Q: The target is a PaaI family thioesterase from Phenylobacterium sp.

Target sequence: MSDGEDQRPEPPVGFLEAPNRGPFMLHNGPMFQNLDNPAAPRQAFFALQRHANTMGLVHGGMLSAFMDTVLAQAVQKVTLRAGVTVHLSVDYLDAARPDHWVIGEGRVTRETRDVVFAEGDAWCGDRHVARATGLFKMMRRRPLDDAVTP

Starting minibinder: DEEIDEAVETFLLLVENGYNELINAALKALEEEGSERSRIVAERLREIAELARNGKYEEARERLRELLREFPEEVMRALRRMRRAFDRMR

Backbone model:
């Protein structure tokens, strides 16, 4: 069950374990991140058998959950606000396989006061395995977000 | 203390999303105010940020809450500098 985690190779160059992802991503991770490009942050996970569907390929639901997290991080980085996914569309362009790193990259395409549009892509090796678009509703701010006099 | 919790989350979001240069510049400005309290806060905030970067997120949160209660004016001044710097970048 957890034996595959003991065999995980080192993350891709420049990726460090992500510090806080909540219980869903802890169960399906660990997740790694590379924030070197502020306009296009990246995340990665190592695909294991527990991520696979009955055909032995990374489950589309796992890729969708991953892309949701990838796009959400790009949105959070731009806005410095918590938000919720309102819409996520994922195109599954090619197969992702266990025993490989899956790398995703997200970027904000449009920011409004309350809604943010983002898109992203994922790769498994050189294969482009997913493309996503998403809409995020930003949570209302509280006193800290008010204009604070210097 | 909802204001304390909001301040804590703002700082941790800056760390989580890799705004280290912005954080460091604000802490340096706090040190340059010259007070002993501001120096202490800057040093403690650096330690807290390092905890968060190393995956000790809940420990960082707890220590930041404690620091806010002990040095509320200095911590809030640092956080407002960080927020202003973030807003200027956008």

A: All structures and binding effects discussed here are predicted by computation, not measured.

Q: Binder Thr10 rests on target Leu144, and binder Leu14 on target Leu80. What do Thr10Tyr and Leu14Phe do?

A: The modelled interaction gets stronger, and this variant becomes the parent sequence. Tyr10 hydrogen-bonds to target Arg142 and lies along Arg142, Pro143 and Leu144, while Phe14 stays on target Leu80. The rings probably cover more surface, though neither replacement is tested alone.

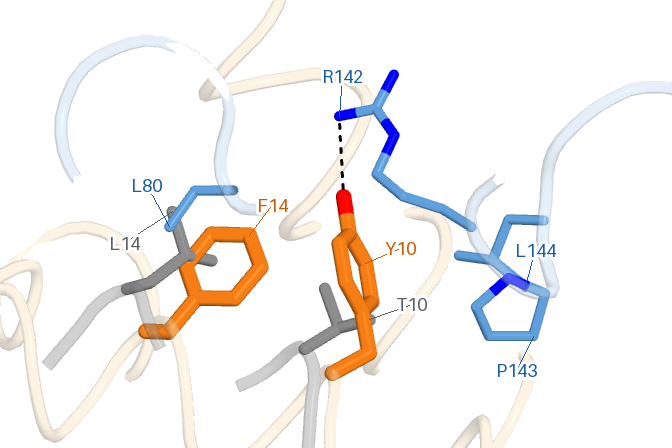
Thr10Tyr and Leu14Phe (old side chains gray, new orange) with target Leu80, Arg142, Pro143 and Leu144 (blue). Dashes in these pictures mark polar contacts in a single prediction; some don't hold up in repeat predictions, and the text doesn't count them.

Q: Glu16 hydrogen-bonds to target Asn20, and Asn17 to target Gln76 and Lys77. What about Glu16Asp with Asn17Thr?

A: The modelled interaction gets weaker. The binder shifts, and both positions lose their side-chain hydrogen bonds, perhaps because the shorter residues cannot reach.

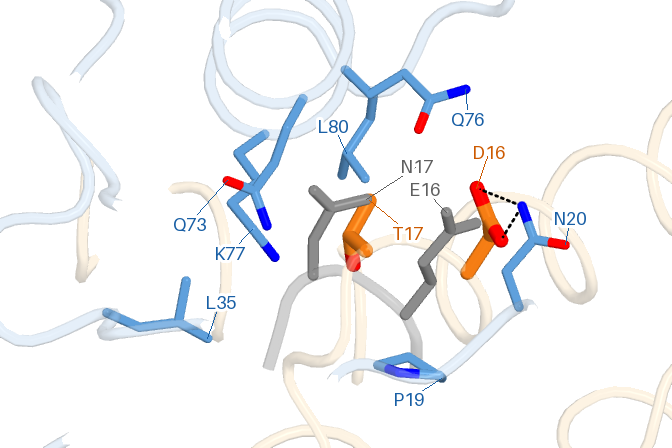
Glu16Asp and Asn17Thr near target Asn20, Gln76 and Lys77.

Q: And Leu27Ala, Leu64Val and Arg83Gln? Neither leucine steadily touches the target; Arg83 contacts target Leu144 and Asp145, close to Arg142.

A: A much stronger modelled interaction makes this the parent sequence. Gln83 keeps the hydrogen bond to target Leu144's backbone and settles against Arg142. Removing repulsion between the arginines may help, as may indirect effects of the smaller residues at 27 and 64.

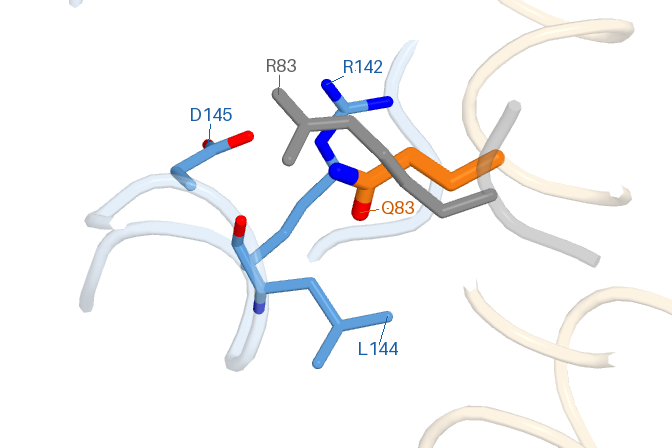
Arg83Gln beside target Arg142, Leu144 and Asp145.

Q: What follows from Glu6His, Gly18Ala and Tyr19Lys? Glu6 and Gly18 only graze the target, while Tyr19 lies against its Lys77 and Leu80.

A: The modelled interaction gets much weaker. His6 meets target Arg142 and Ala18 target Leu35, but Lys19 loses the ring's packing and brings positive charge near target Lys77, a likely penalty.

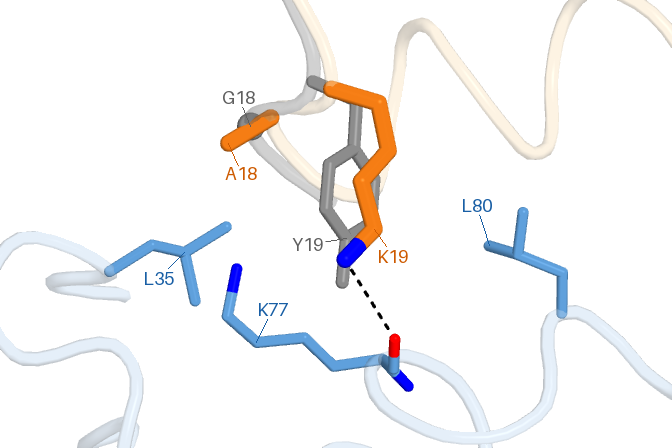
Gly18Ala and Tyr19Lys with target Leu35, Lys77 and Leu80.

Q: Asn17 hydrogen-bonds to target Gln76, and Asp87 forms a salt bridge with target Arg142. How do Asn17Phe and Asp87Asn fare?

A: They weaken the modelled interaction. Phe17 spreads over target Gln73, Gln76, Lys77 and Leu80, which apparently cannot make up for losing both polar links.

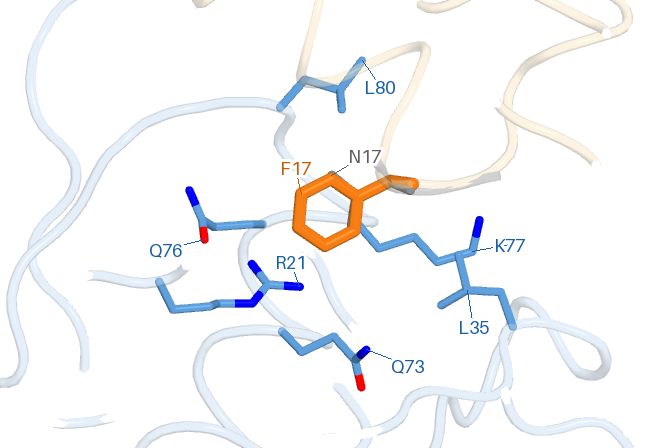
Asn17Phe among target Gln73, Gln76, Lys77 and Leu80.

Q: What about Tyr10Gln, Asp87Arg and Arg90Gln? Tyr10 covers target Arg142 through Leu144, while Asp87 and Arg90 pair with target Arg142 and Glu111, respectively.

A: The modelled interaction comes out weaker. Arg87 pairs with target Asp146 and Gln90 bonds to target Val78's backbone, but Gln10 makes little contact. Reduced packing and loss of the original salt bridges may both contribute.

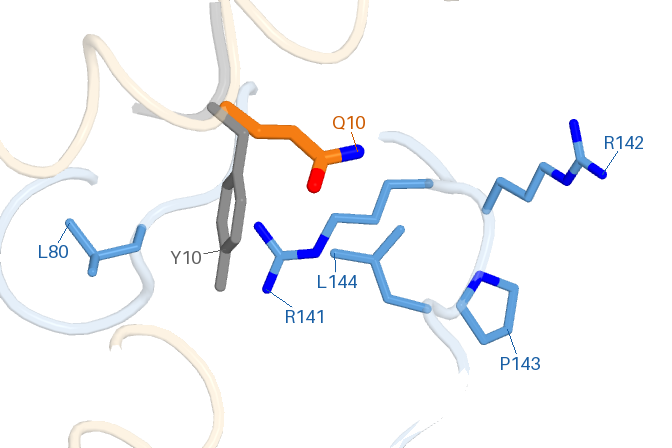
Tyr10Gln near target Arg141, Arg142, Pro143 and Leu144.

Q: Suppose Tyr10Glu removes that same ring, while Asn17Val and Gln83Phe replace the amides bonded to target Gln76 and Leu144?

A: That gives a weaker modelled interaction. Glu10 pairs with target Arg142, Val17 touches target Gln76 and Lys77, and Phe83 meets target Arg141. Neither nonpolar side chain can hydrogen-bond, which may be part of the cost.

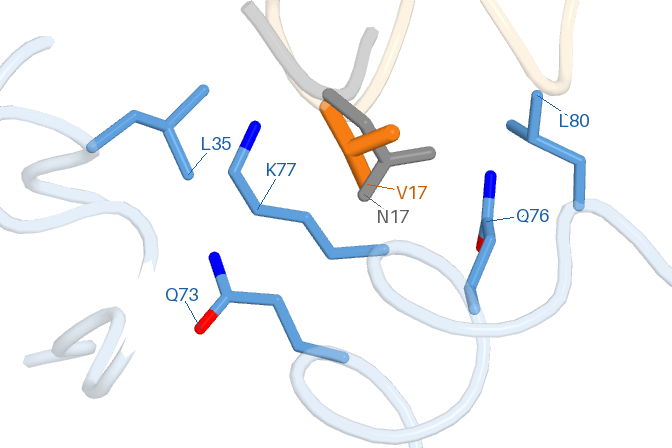
Asn17Val beside target Gln76 and Lys77.

Q: How about Glu16Lys, Tyr57Phe and Arg80Met? Glu16 and Tyr57 each touch target Pro19 and bond to Gln33, Glu16 through its backbone. Arg80 skims target Leu144 and Ala147.

A: The modelled interaction weakens. Lys16 keeps its position's contacts and Met80 stays peripheral, but Phe57 lacks the hydroxyl that bonds to target Gln33, a plausible cause.

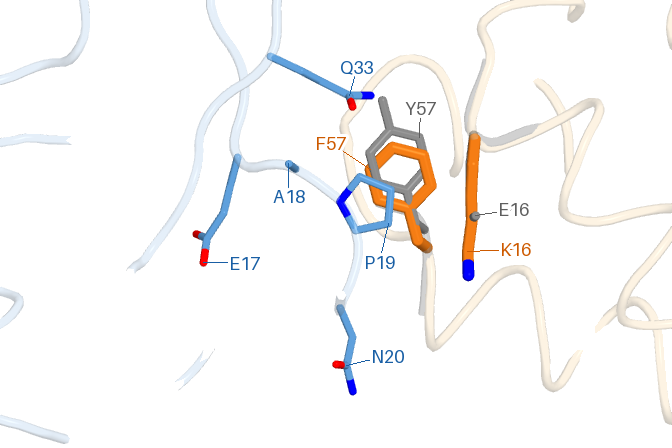
Tyr57Phe and Glu16Lys with target Ala18, Pro19 and Gln33.

Q: What if those two neighbours of target Pro19 change through Glu16Leu and Tyr57Trp, along with Glu6Gln at a faint contact with target Pro143?

A: The modelled interaction becomes much weaker. Leu16 retains the contacts and Gln6 remains marginal. Trp57 bonds to target Glu17's backbone but leaves Ala18 and Gln33, so its larger ring may fit poorly.

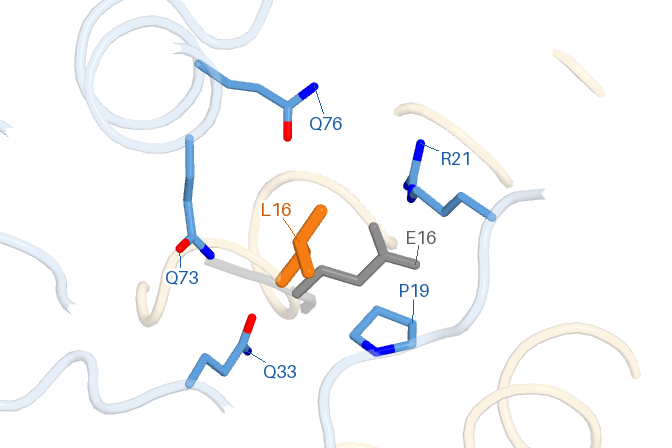
Glu16Leu near target Pro19 and Gln33.

Q: Phe14, Glu16 and Arg90 contact target Leu80, Pro19 and Glu111, respectively. What happens with Phe14Ile, Glu16Gln and Arg90His?

A: A much weaker modelled interaction results. The binder moves, Gln16's backbone bonds to target Arg21, Ile14 scarcely reaches target Leu80, and His90 forms no salt bridge. Several anchors seem to loosen together.

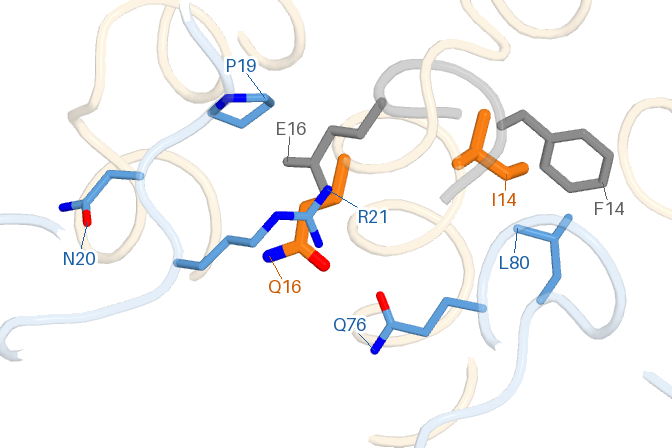
Glu16Gln and Phe14Ile with target Pro19, Arg21 and Leu80.

Q: And Glu16Ile with Asp87Ala, where the old residues meet target Pro19 and Arg142?

A: The modelled interaction gets weaker. Ile16 still touches target Pro19, but Ala87 loses the salt bridge, and binder Tyr10 and Gln83 also leave target Arg142. Loosening that patch may be responsible.

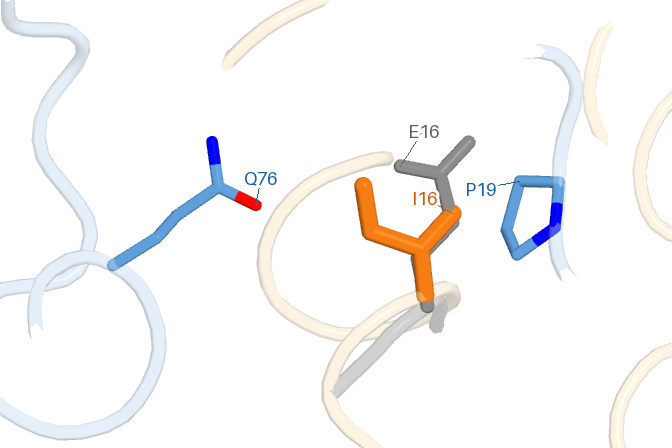
Glu16Ile with target Pro19 and Gln76.

Q: Tyr10 and Leu79 share target Leu144, and Asn17 bonds to target Gln76. What do Tyr10His, Asn17Tyr and Leu79Phe do?

A: They make the modelled interaction much weaker. Those contacts persist and Tyr17 adds target Leu35 and Gln73, but His10 misses target Arg142 and Pro143. The binder shifts, possibly to accommodate the added bulk.

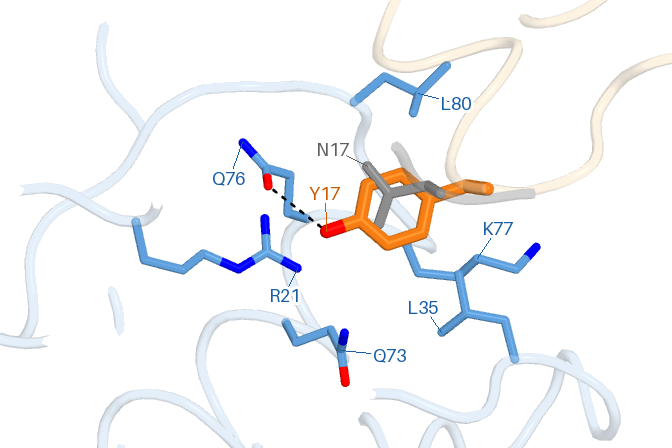
Asn17Tyr among target Leu35, Gln73, Gln76 and Lys77.

Q: What about Tyr10Phe and Leu79Gln around that same leucine, plus Glu58Lys at a glancing contact with target Asn20?

A: The modelled interaction is weaker. Gln79 stays on target Leu144, but binder Gln83 leaves it, Lys58 has no lasting contact, and Phe10 only brushes target Arg141. Tyrosine's hydroxyl may help seat the ring.

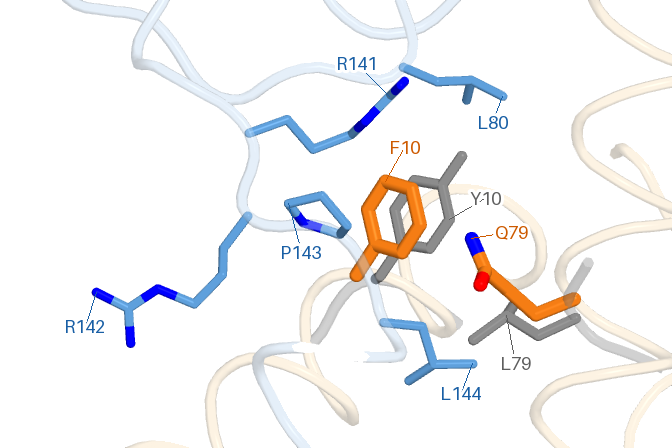
Tyr10Phe and Leu79Gln near target Arg141 through Leu144.

Q: Glu16 sits on target Pro19, and Arg53 grazes target Leu16. How does Glu16Tyr with Arg53His compare?

A: It weakens the modelled interaction. The contacts are essentially unchanged and do not explain why.

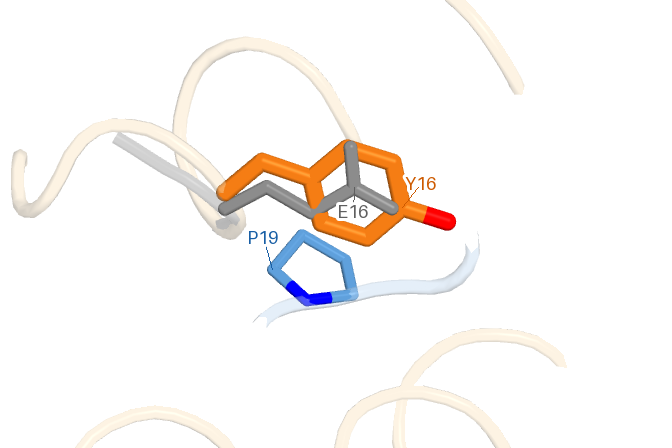
Glu16Tyr beside target Pro19.

Q: And Arg80Gln with Gln83Asp? Arg80 skims target Leu144, whose backbone bonds to binder Gln83.

A: The modelled interaction stays about the same, so the parent sequence is kept. Both new residues touch target Leu144, without that hydrogen bond. Binder Glu6 takes over from Asp87 in pairing with target Arg142, perhaps compensating.

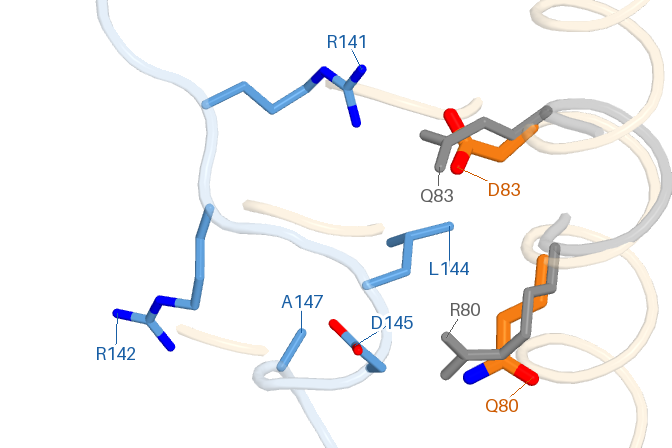
Gln83Asp and Arg80Gln with target Arg142 and Leu144.

Q: Leu13 rests on target Gln76 and Leu80, and Tyr10 and Gln83 on target Arg142 and Leu144. What follows from Tyr10Ser, Leu13Glu and Gln83Ile?

A: The modelled interaction gets much weaker. All three positions lose most or all contact. Serine is probably too small, and charged glutamate a poor partner for target Leu80.

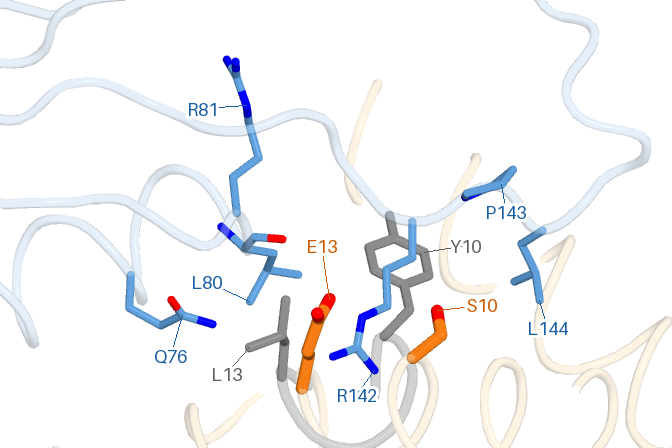
Tyr10Ser and Leu13Glu near target Gln76, Leu80 and Leu144.

Q: How about Glu16Met, Phe86Leu and Arg90Lys, at contacts with target Pro19, Leu80 and Glu111, respectively?

A: The modelled interaction turns out weaker. Met16 and Leu86 keep their partners. Lys90 bonds to target Val78's backbone but leaves Glu111 and nears positive Arg142, probably an unfavorable exchange.

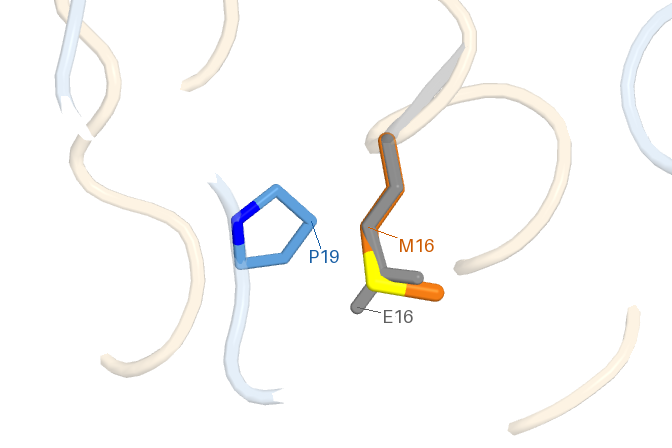
Glu16Met beside target Pro19.

Q: Asn17 bonds to target Gln76, Gly55 brushes target Leu16 and Glu17, and Leu79 touches target Leu144. What about Asn17Gln, Gly55Ser and Leu79Pro?

A: The modelled interaction is much weaker, and the binder cannot be placed reliably, so its contacts are unknown. Proline may disrupt the helix around position 79.

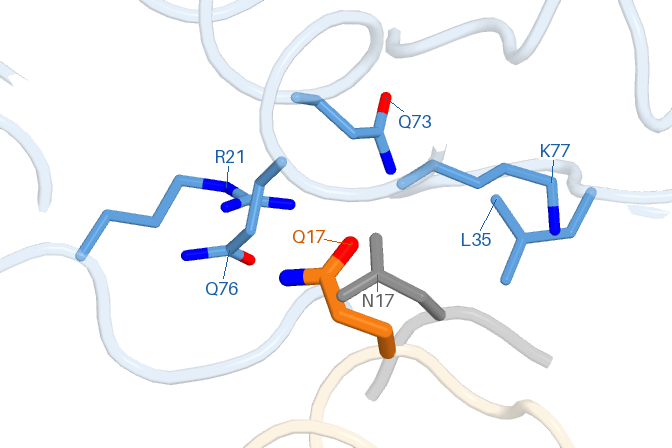
Asn17Gln, overlaid on the parent sequence's pose, near target Gln76 and Lys77.

Q: Which design is best overall?

A: The one carrying Thr10Tyr, Leu14Phe, Leu27Ala, Leu64Val and Arg83Gln, whose modelled interaction is much stronger than at the start: DEEIDEAVEYFLLFVENGYNELINAAAKALEEEGSERSRIVAERLREIAELARNGKYEEARERVRELLREFPEEVMRALRRMQRAFDRMR

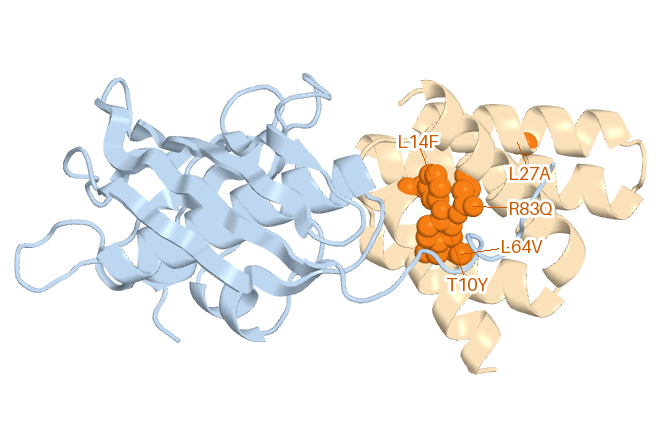
The final complex, target pale blue and binder pale orange, with replaced side chains as orange spheres.

Q: What does this target want from a binder?

A: The predictions favor hydrophobic packing around target Leu80, supplied by binder Leu13, Phe14, Tyr19 and Phe86. Along target Arg142 to Leu144, they favor tyrosine at binder position 10, leucine at 79 and glutamine at 83, where aspartate also appears tolerated.

The preferred polar links join binder Asn17 to target Gln76, binder Tyr57 to target Gln33, and binder Asp87 and Arg90 to target Arg142 and Glu111. Every variant replacing binder Glu16 fares worse, though the contacts give no consistent reason.

Because the replacements come in groups, these individual preferences are inferences. They argue against positive charge beside target Lys77 or Arg142, shrinking the main packing residues, trading hydrogen bonds for bulk, and proline within a helix.